Changing a minibinder against an ArsR family regulator

The starting design is a 94-residue minibinder that lays its first strand alongside a strand of the target, an ArsR family transcriptional regulator from Natrialbaceae.

Target: MPVEFPPSEDDADLERVVTVLDDAACRKILSTLEEPMSANEIAAAAELPLSTTYKKLDLLSEASLVRETAAIRPDRHRTSRYVADFTEIAIDLDEERTLQVSIDRSNSRKTDIWAEIAADFSQ

Starting design: EKAYVGLDVESVLKKLAKKDVVFSIRIFLKQKDLFLMIYLKRLDEEIREALRKLISKFSPDFKEELEKVFEKAEKQGDSDGFTFVFRLNKDDDQ

Structure prediction before any mutation:
């Protein structure tokens, strides 16, 4: 039996997640994505060059934090839109003290609770 | 080509994992702000320095608040653990 399985159902990757969280442009893009946006809209809102924006969106997609949706306009112009594809990222130690990352994509009130805690901390 | 960030979140996480310390980290997005929440059971000097590096990169406005938490921890000990919440900075923090 092979030691490795195809990674078809586990799309969380600690190194990719950490890489994009360390990247200021990636963080800016994530802060911009309140709703589906095109690359042009993201570049304008994040104040980044368009070429940089595409490169960072690729990194974010590879980290499973952003996903691309296809939108076909009535005039047949194809416009890719991007959405933030997480509500919470968790990094914890497992029983063998190995770092594990998990991505929660549910629309829960959990993020509202953390934001309330963060607001209290800022005082 | 990849942009390489000088501060290495992975390096900080690996330092924390090597310590005999309980920790938990959450990152979440709220109202255009990206938040980093860190729970730590203990604070030794190496962990404090790692947190200083994180706050200098992500939330420099809160450096004074971080030092106040460190002073409180020295007075009270760390039996209940410590929770830090950072708003990750959208600006280049040069």
């Amino acid at each position: 039996m092979p030691v490795e399985f195809p990674p078809s159902e586990d799309d969380a990757d600690l190194e990719r997640v950490v890489t994009v969280l360390d990247d200021a442009a990636c963080r800016k893009i994530l802060s911009t994505l309140e709703e589906p946006m095109s690359a042009n809209e993201i570049a304008a809102a994040a104040e980044l060059p368009l070429s940089t924006t595409y490169k960072k969106l690729d990194l974010l997609s590879e980290a499973s934090l952003v996903r691309e949706t296809a939108a076909i306009r009535p005039d047949r112009h194809r416009t890719s839109r991007y959405v933030a594809d997480f509500t919470e990222i968790a990094i914890d130690l497992d029983e063998e003290r190995t770092l594990q990352v998990s991505i929660d994509r549910s629309n829960s009130r959990k993020t509202d609770i953390w934001a309330e805690i963060a607001a209290d901390f800022s005082q | 080509e990849k942009a390489y960030v000088g501060l290495d979140v992975e390096s900080v996480l690996k330092k924390l994992a090597k310590k005999d310390v309980v920790f938990s980290i959450r990152i979440f997005l709220k109202q255009k702000d990206l938040f980093l929440m860190i729970y730590l059971k203990r604070l030794d000097e190496e962990i404090r320095e790692a947190l200083r590096k994180l706050i200098s990169k992500f939330s420099p406005d809160f450096k004074e608040e971080l030092e106040k938490v460190f002073e409180k921890a020295e007075k009270q000990g760390d039996s209940d653990g410590f929770t830090f919440v950072f708003r990750l900075n959208k600006d280049d923090d040069q």

Binder I25 and I27 make backbone hydrogen bonds with target I91 and I89, while binder R26 forms salt bridges with target E88 and D92. The binder's first helix rests against target V18, D22, I91 and L99, and its sheet meets the target helix carrying W114, A118 and F121.

All structures and binding effects here are computed estimates, and none has been tested by experiment. Each design is made from and compared with the reference, meaning the best design so far.

Design 1. What does I25E do in the binder's first strand? I25 pairs with the backbone of target I91 and packs against its side chain. Prediction: The change is expected to reduce affinity greatly and is not kept. The model finds no reliable way to dock this binder. Glutamate probably brings a charge into a nonpolar contact, where shedding its water is costly.

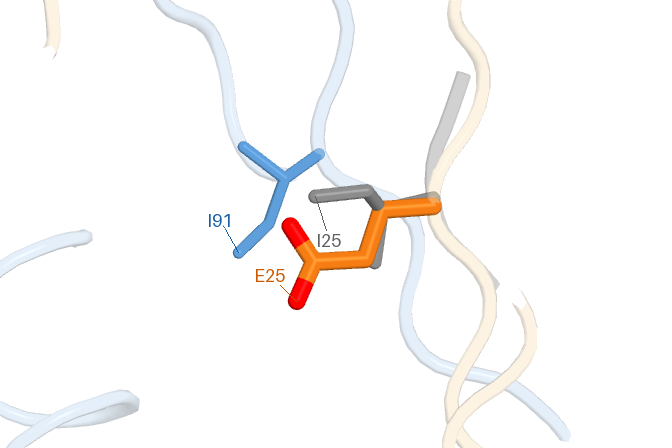
I25E beside target I91, with the old side chain gray, the new one orange and target residues blue, as in all close-ups. In every panel, a dashed line is a polar contact in that particular model; the description keeps to bonds found in a majority of the models.

Design 2. How does K57H, in the second helix, affect binding? K57 only grazes target D22 and R27. Prediction: Affinity is expected to stay about level, so the reference stands. H57 packs against target D22 and hydrogen bonds to it, but a bond at the interface rim may be worth little more than the bonds to water it replaces.

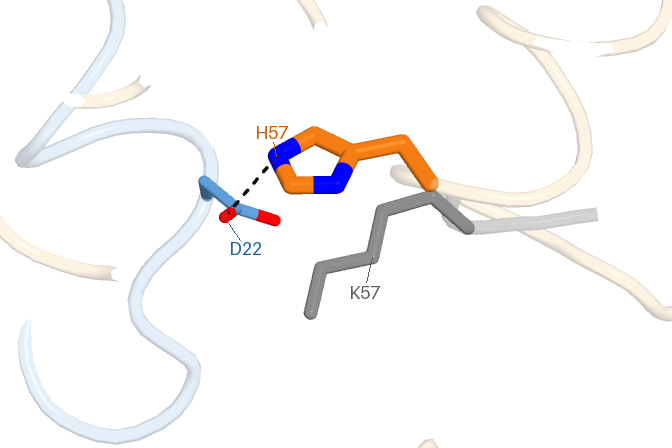
K57H with target D22, the old binder laid onto the new pose.

Design 3. What follows from reversing a charge in the first helix with E10K? E10 packs against target V18. Prediction: Binding is predicted to be essentially unchanged, and E10 stays. K10 keeps the V18 contact and adds a salt bridge to target E15. An exposed ion pair on a flexible side chain may bring little net gain.

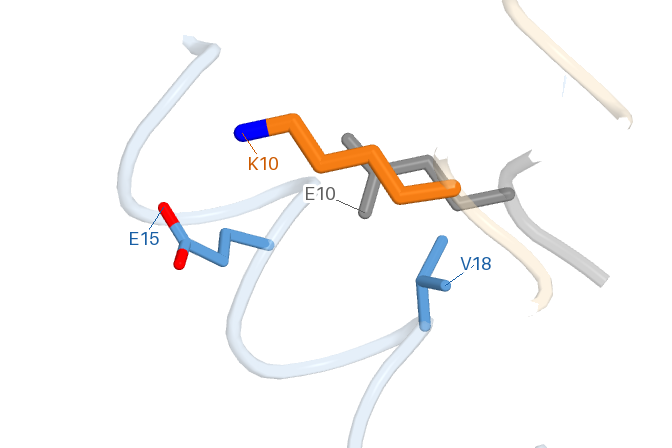
E10K with target E15 and V18.

Design 4. What is the effect of A3R, in a loop near the binder's N-terminus? A3 makes no lasting contact with the target. Prediction: No real shift in affinity is expected, and the change is dropped. R3 finds no steady partner either, so its charge presumably faces solvent.

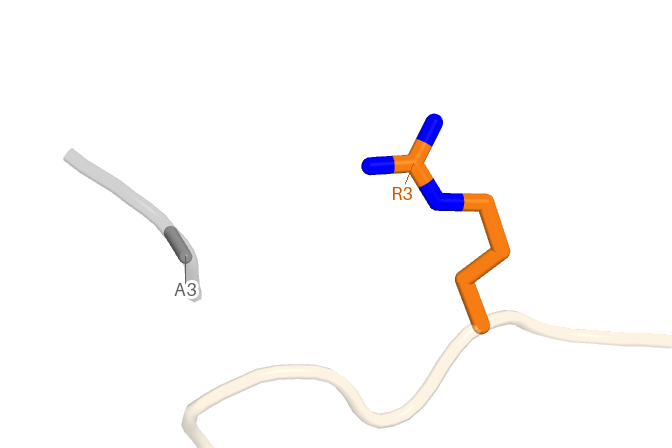
A3R, with the old binder laid onto the new pose and no target residue near enough to draw.

Design 5. How does the first strand respond to F23W? F23 packs against target L93 and L99. Prediction: Tryptophan is predicted to impair binding, so F23 remains. W23 touches both leucines and also target I91, and new contacts appear elsewhere. These do not explain the loss, though the larger ring may fit the site awkwardly.

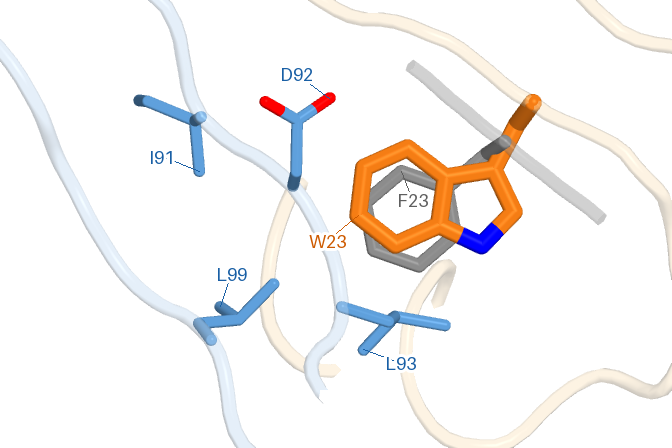
F23W with target I91, D92, L93 and L99.

Design 6. What happens when K30D and F62E are combined? K30, in the first strand, forms a salt bridge with target D112 and packs on target A115. F62, in the third helix, has no steady target contact. Prediction: The pair is expected to leave affinity much as it was and is not kept. D30 only brushes target W114, and E62 stays out of contact. The pose shifts, losing some packing on target W114, A118 and F121 while gaining some on E88 and S31, which may compensate.

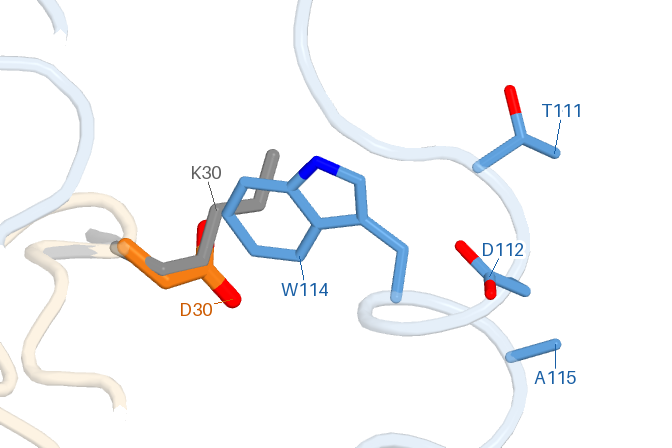
K30D with target T111, D112, W114 and A115.

Design 7. What comes of V85L in the third strand? V85 packs against target A118 and F121. Prediction: The change is predicted to make little difference to binding, and the reference holds. L85 retains only the A118 contact, which binder F35 loses, while binder D20 gains a salt bridge with target R97. These gains and losses may cancel.

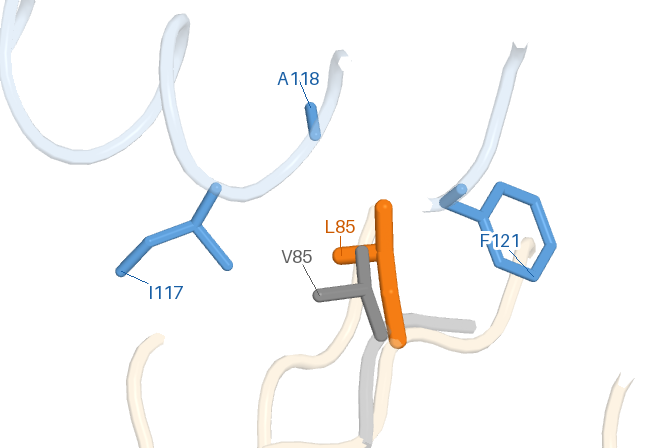
V85L with target I117, A118 and F121.

Design 8. What does K30L do on its own? K30 bridges to target D112 and packs on target A115. Prediction: Expected affinity is about the same, so K30 stays. L30 keeps the packing without the salt bridge. Together with design 6, this suggests that the bridge contributes little.

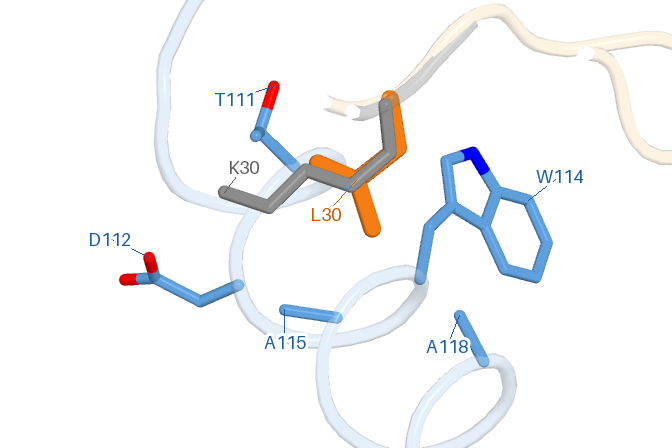
K30L with target T111, D112, W114, A115 and A118.

Design 9. How do the neighboring changes L29P and K30H act together? Binder L29 packs against target L30 and F86, and binder K30 contacts target D112 and A115. Prediction: The pair is predicted to improve binding, and this design becomes the reference. P29 keeps the F86 contact, and H30 packs on target A115 and A118. The pose shifts, adding a backbone pairing between binder V22 and target L93. Proline may stiffen the strand and histidine may suit the small alanines, but this design cannot separate their effects.

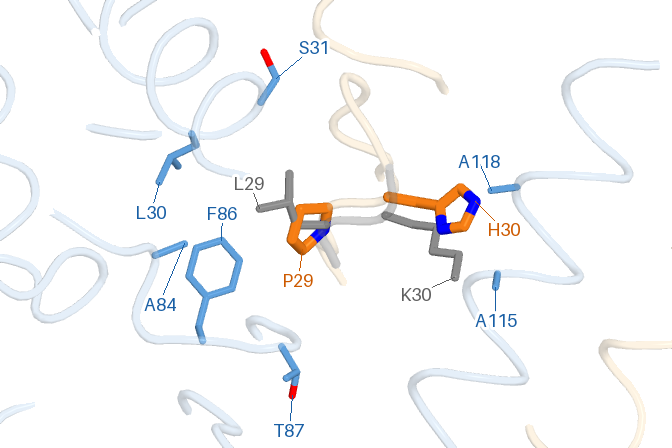
L29P and K30H with target L30, S31, A84, F86, T87, A115 and A118.

Design 10. What does E10R do in the first helix? In the current reference, E10 has no steady target contact. Prediction: Arginine is expected to enhance affinity and is carried forward. R10 forms a salt bridge with target E15, packs on V18, hydrogen bonds to T19 and uses its backbone to bond with D22. The pose shifts again, restoring binder L13 against target I91 but losing the V22 pairing. Arginine's broad charged tip may link this acidic helix face better than lysine did, although E10K was tried in a different reference.

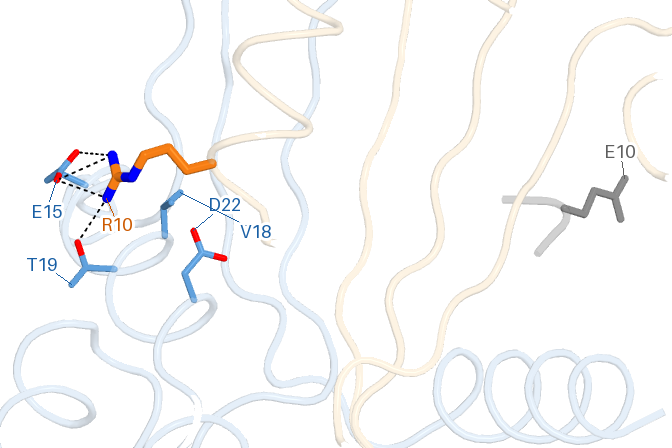
E10R with target E15, V18, T19 and D22, the old binder laid onto the new pose.

Design 11. How does the loop change K41E affect binding? K41 has no lasting contact with the target. Prediction: Binding is predicted to hold roughly steady, and the change is set aside. E41 also lacks a partner, which probably makes the charge here unimportant. Binder F28 loses its packing on target E88 at no evident cost.

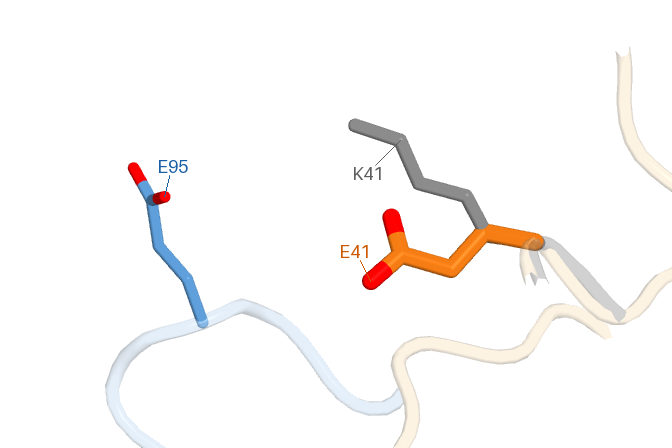
K41E with target E95.

Design 12. What results from K18W with L34Y? K18, in the first helix, lightly touches target R97, and L34, in the second strand, packs on target R27. Prediction: A large reduction in affinity is expected, and neither change is kept. W18 has no steady contact. Y34 packs against target L30, S31 and F86 and hydrogen bonds to the L30 backbone. The pose shifts, breaking the bonds from binder R10 to target E15 and from binder V9 to target D22. The added bulk may displace the first helix, but either change could be responsible.

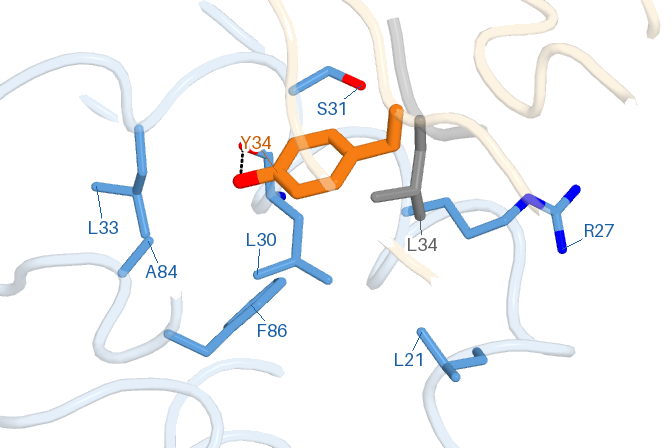
L34Y with target L21, R27, L30, S31, L33, A84 and F86.

Design 13. How does the first strand take F23E with S24L? F23 packs on target L93 and now pairs with its backbone, while S24 hydrogen bonds to target D92. Prediction: Together they are predicted to impair binding severely, so the reference is unchanged. E23 merely grazes target D92, L24 has no steady contact, and binder L13 leaves target I91. Glutamate likely suits neither the nonpolar patch nor the nearby acid, and leucine cannot supply serine's side-chain hydrogen bond. Their separate costs are unknown.

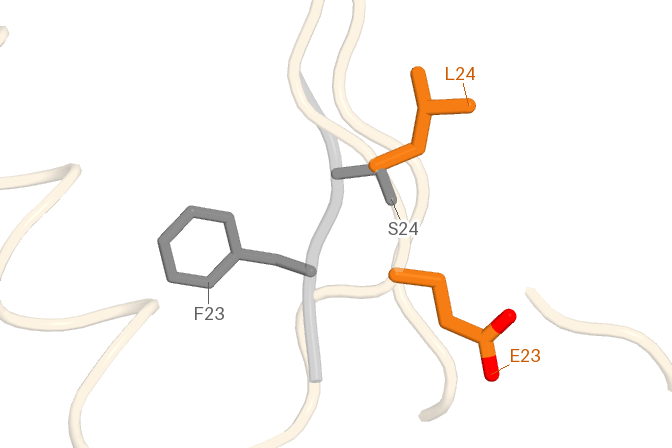
F23E and S24L, with the old binder laid onto the new pose and no target residue near enough to draw.

Design 14. What happens when P29L restores the original leucine, leaving H30 in place? P29 packs against target F86. Prediction: The reversal is expected to reduce affinity, so proline stays. L29 still touches F86, though binder F28 loses its packing on target E88. That same loss was tolerated in design 11, so the contacts explain little. Proline itself appears to help here, perhaps by restricting the backbone.

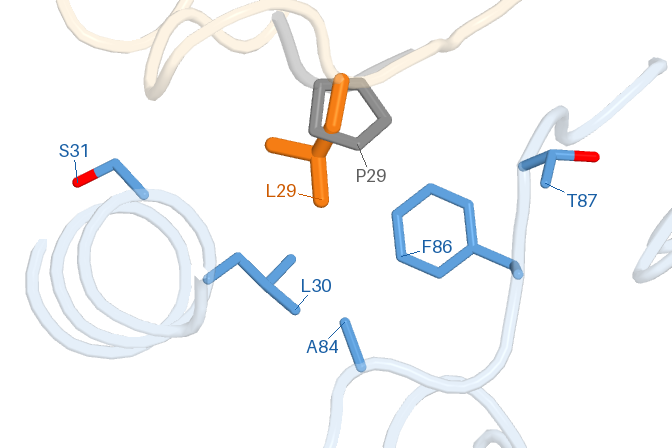
P29L with target L30, S31, A84, F86 and T87.

Design 15. What is the effect of L13I in the first helix? L13 packs against target I91. Prediction: Isoleucine is predicted to improve binding and enters the reference. I13 touches target L99 as well as I91. It has the same size as leucine but branches closer to the backbone, which probably fits this nonpolar patch more snugly.

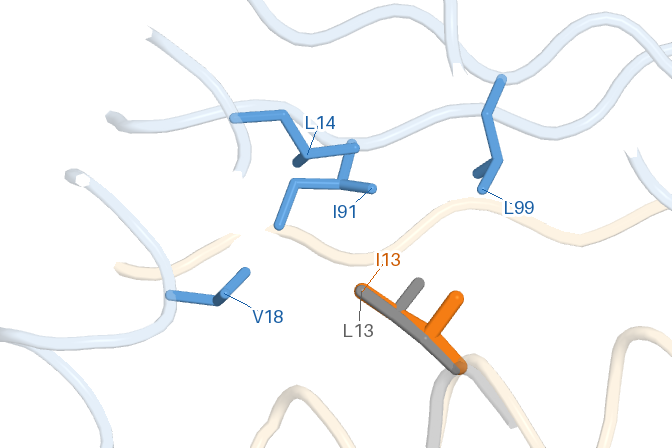
L13I with target L14, V18, I91 and L99.

Design 16. What do F58L and D92P do together? In the reference, F58 in the second helix has no steady target contact, and binder D92, in a loop, just brushes target A24. Prediction: Affinity is expected to remain similar, and the pair is not adopted. L58 stays out of contact and P92 packs on target A24. Binder L7 gains a backbone hydrogen bond to target R27, but binder I27 loses its packing on target I89, a trade that may come out even.

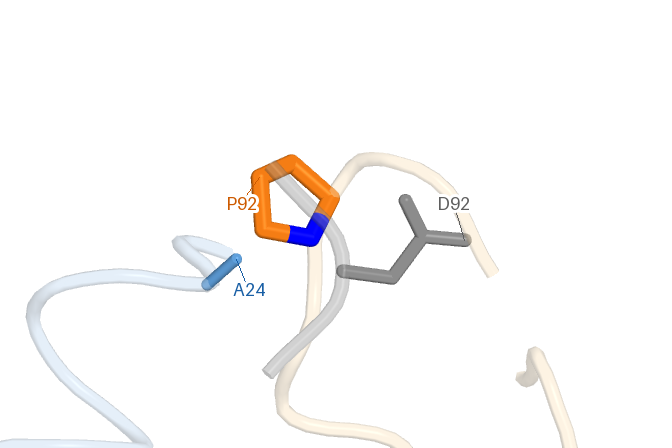
Binder change D92P with target A24.

The best design overall is design 15, which carries E10R, L13I, L29P and K30H. Its interface is modeled with confidence, and it is predicted to bind far better than the starting design.

Final design: EKAYVGLDVRSVIKKLAKKDVVFSIRIFPHQKDLFLMIYLKRLDEEIREALRKLISKFSPDFKEELEKVFEKAEKQGDSDGFTFVFRLNKDDDQ

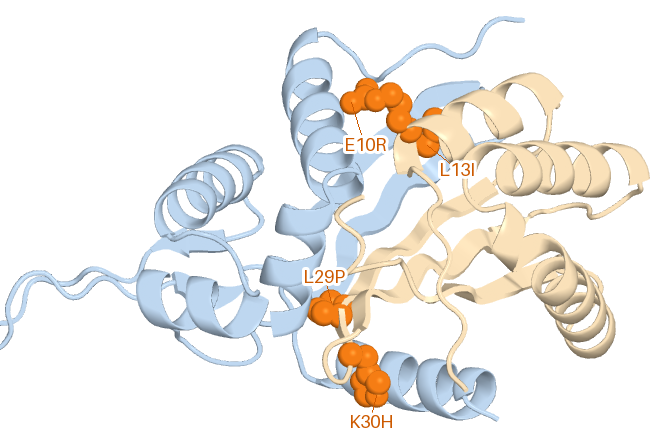
The final complex, with the target pale blue, the binder pale orange and the side chains that differ from the start as orange spheres.

The predictions favor a binder whose strand at positions 23 to 27 pairs with target I89, I91 and L93. Along it, they favor phenylalanine at 23 and nonpolar isoleucine at 25. The best design also retains S24 and R26 facing the target's acidic D92 and E88, and I27 against target L21 and I89. Further along, proline is preferred at 29, against target F86. Position 30 seems tolerant, with histidine resting on target A115 and A118, while binder F28, F35, M37 and V85 cover more of that helix. In the first helix, the predictions favor isoleucine at 13 against target I91 and L99, and arginine at 10 against target E15, V18 and T19.

They argue against glutamate at 25, tryptophan at 23, and the pairs F23E with S24L and K18W with L34Y. Adding or reversing charge away from the interface, as at 3 and 41, brings no predicted gain.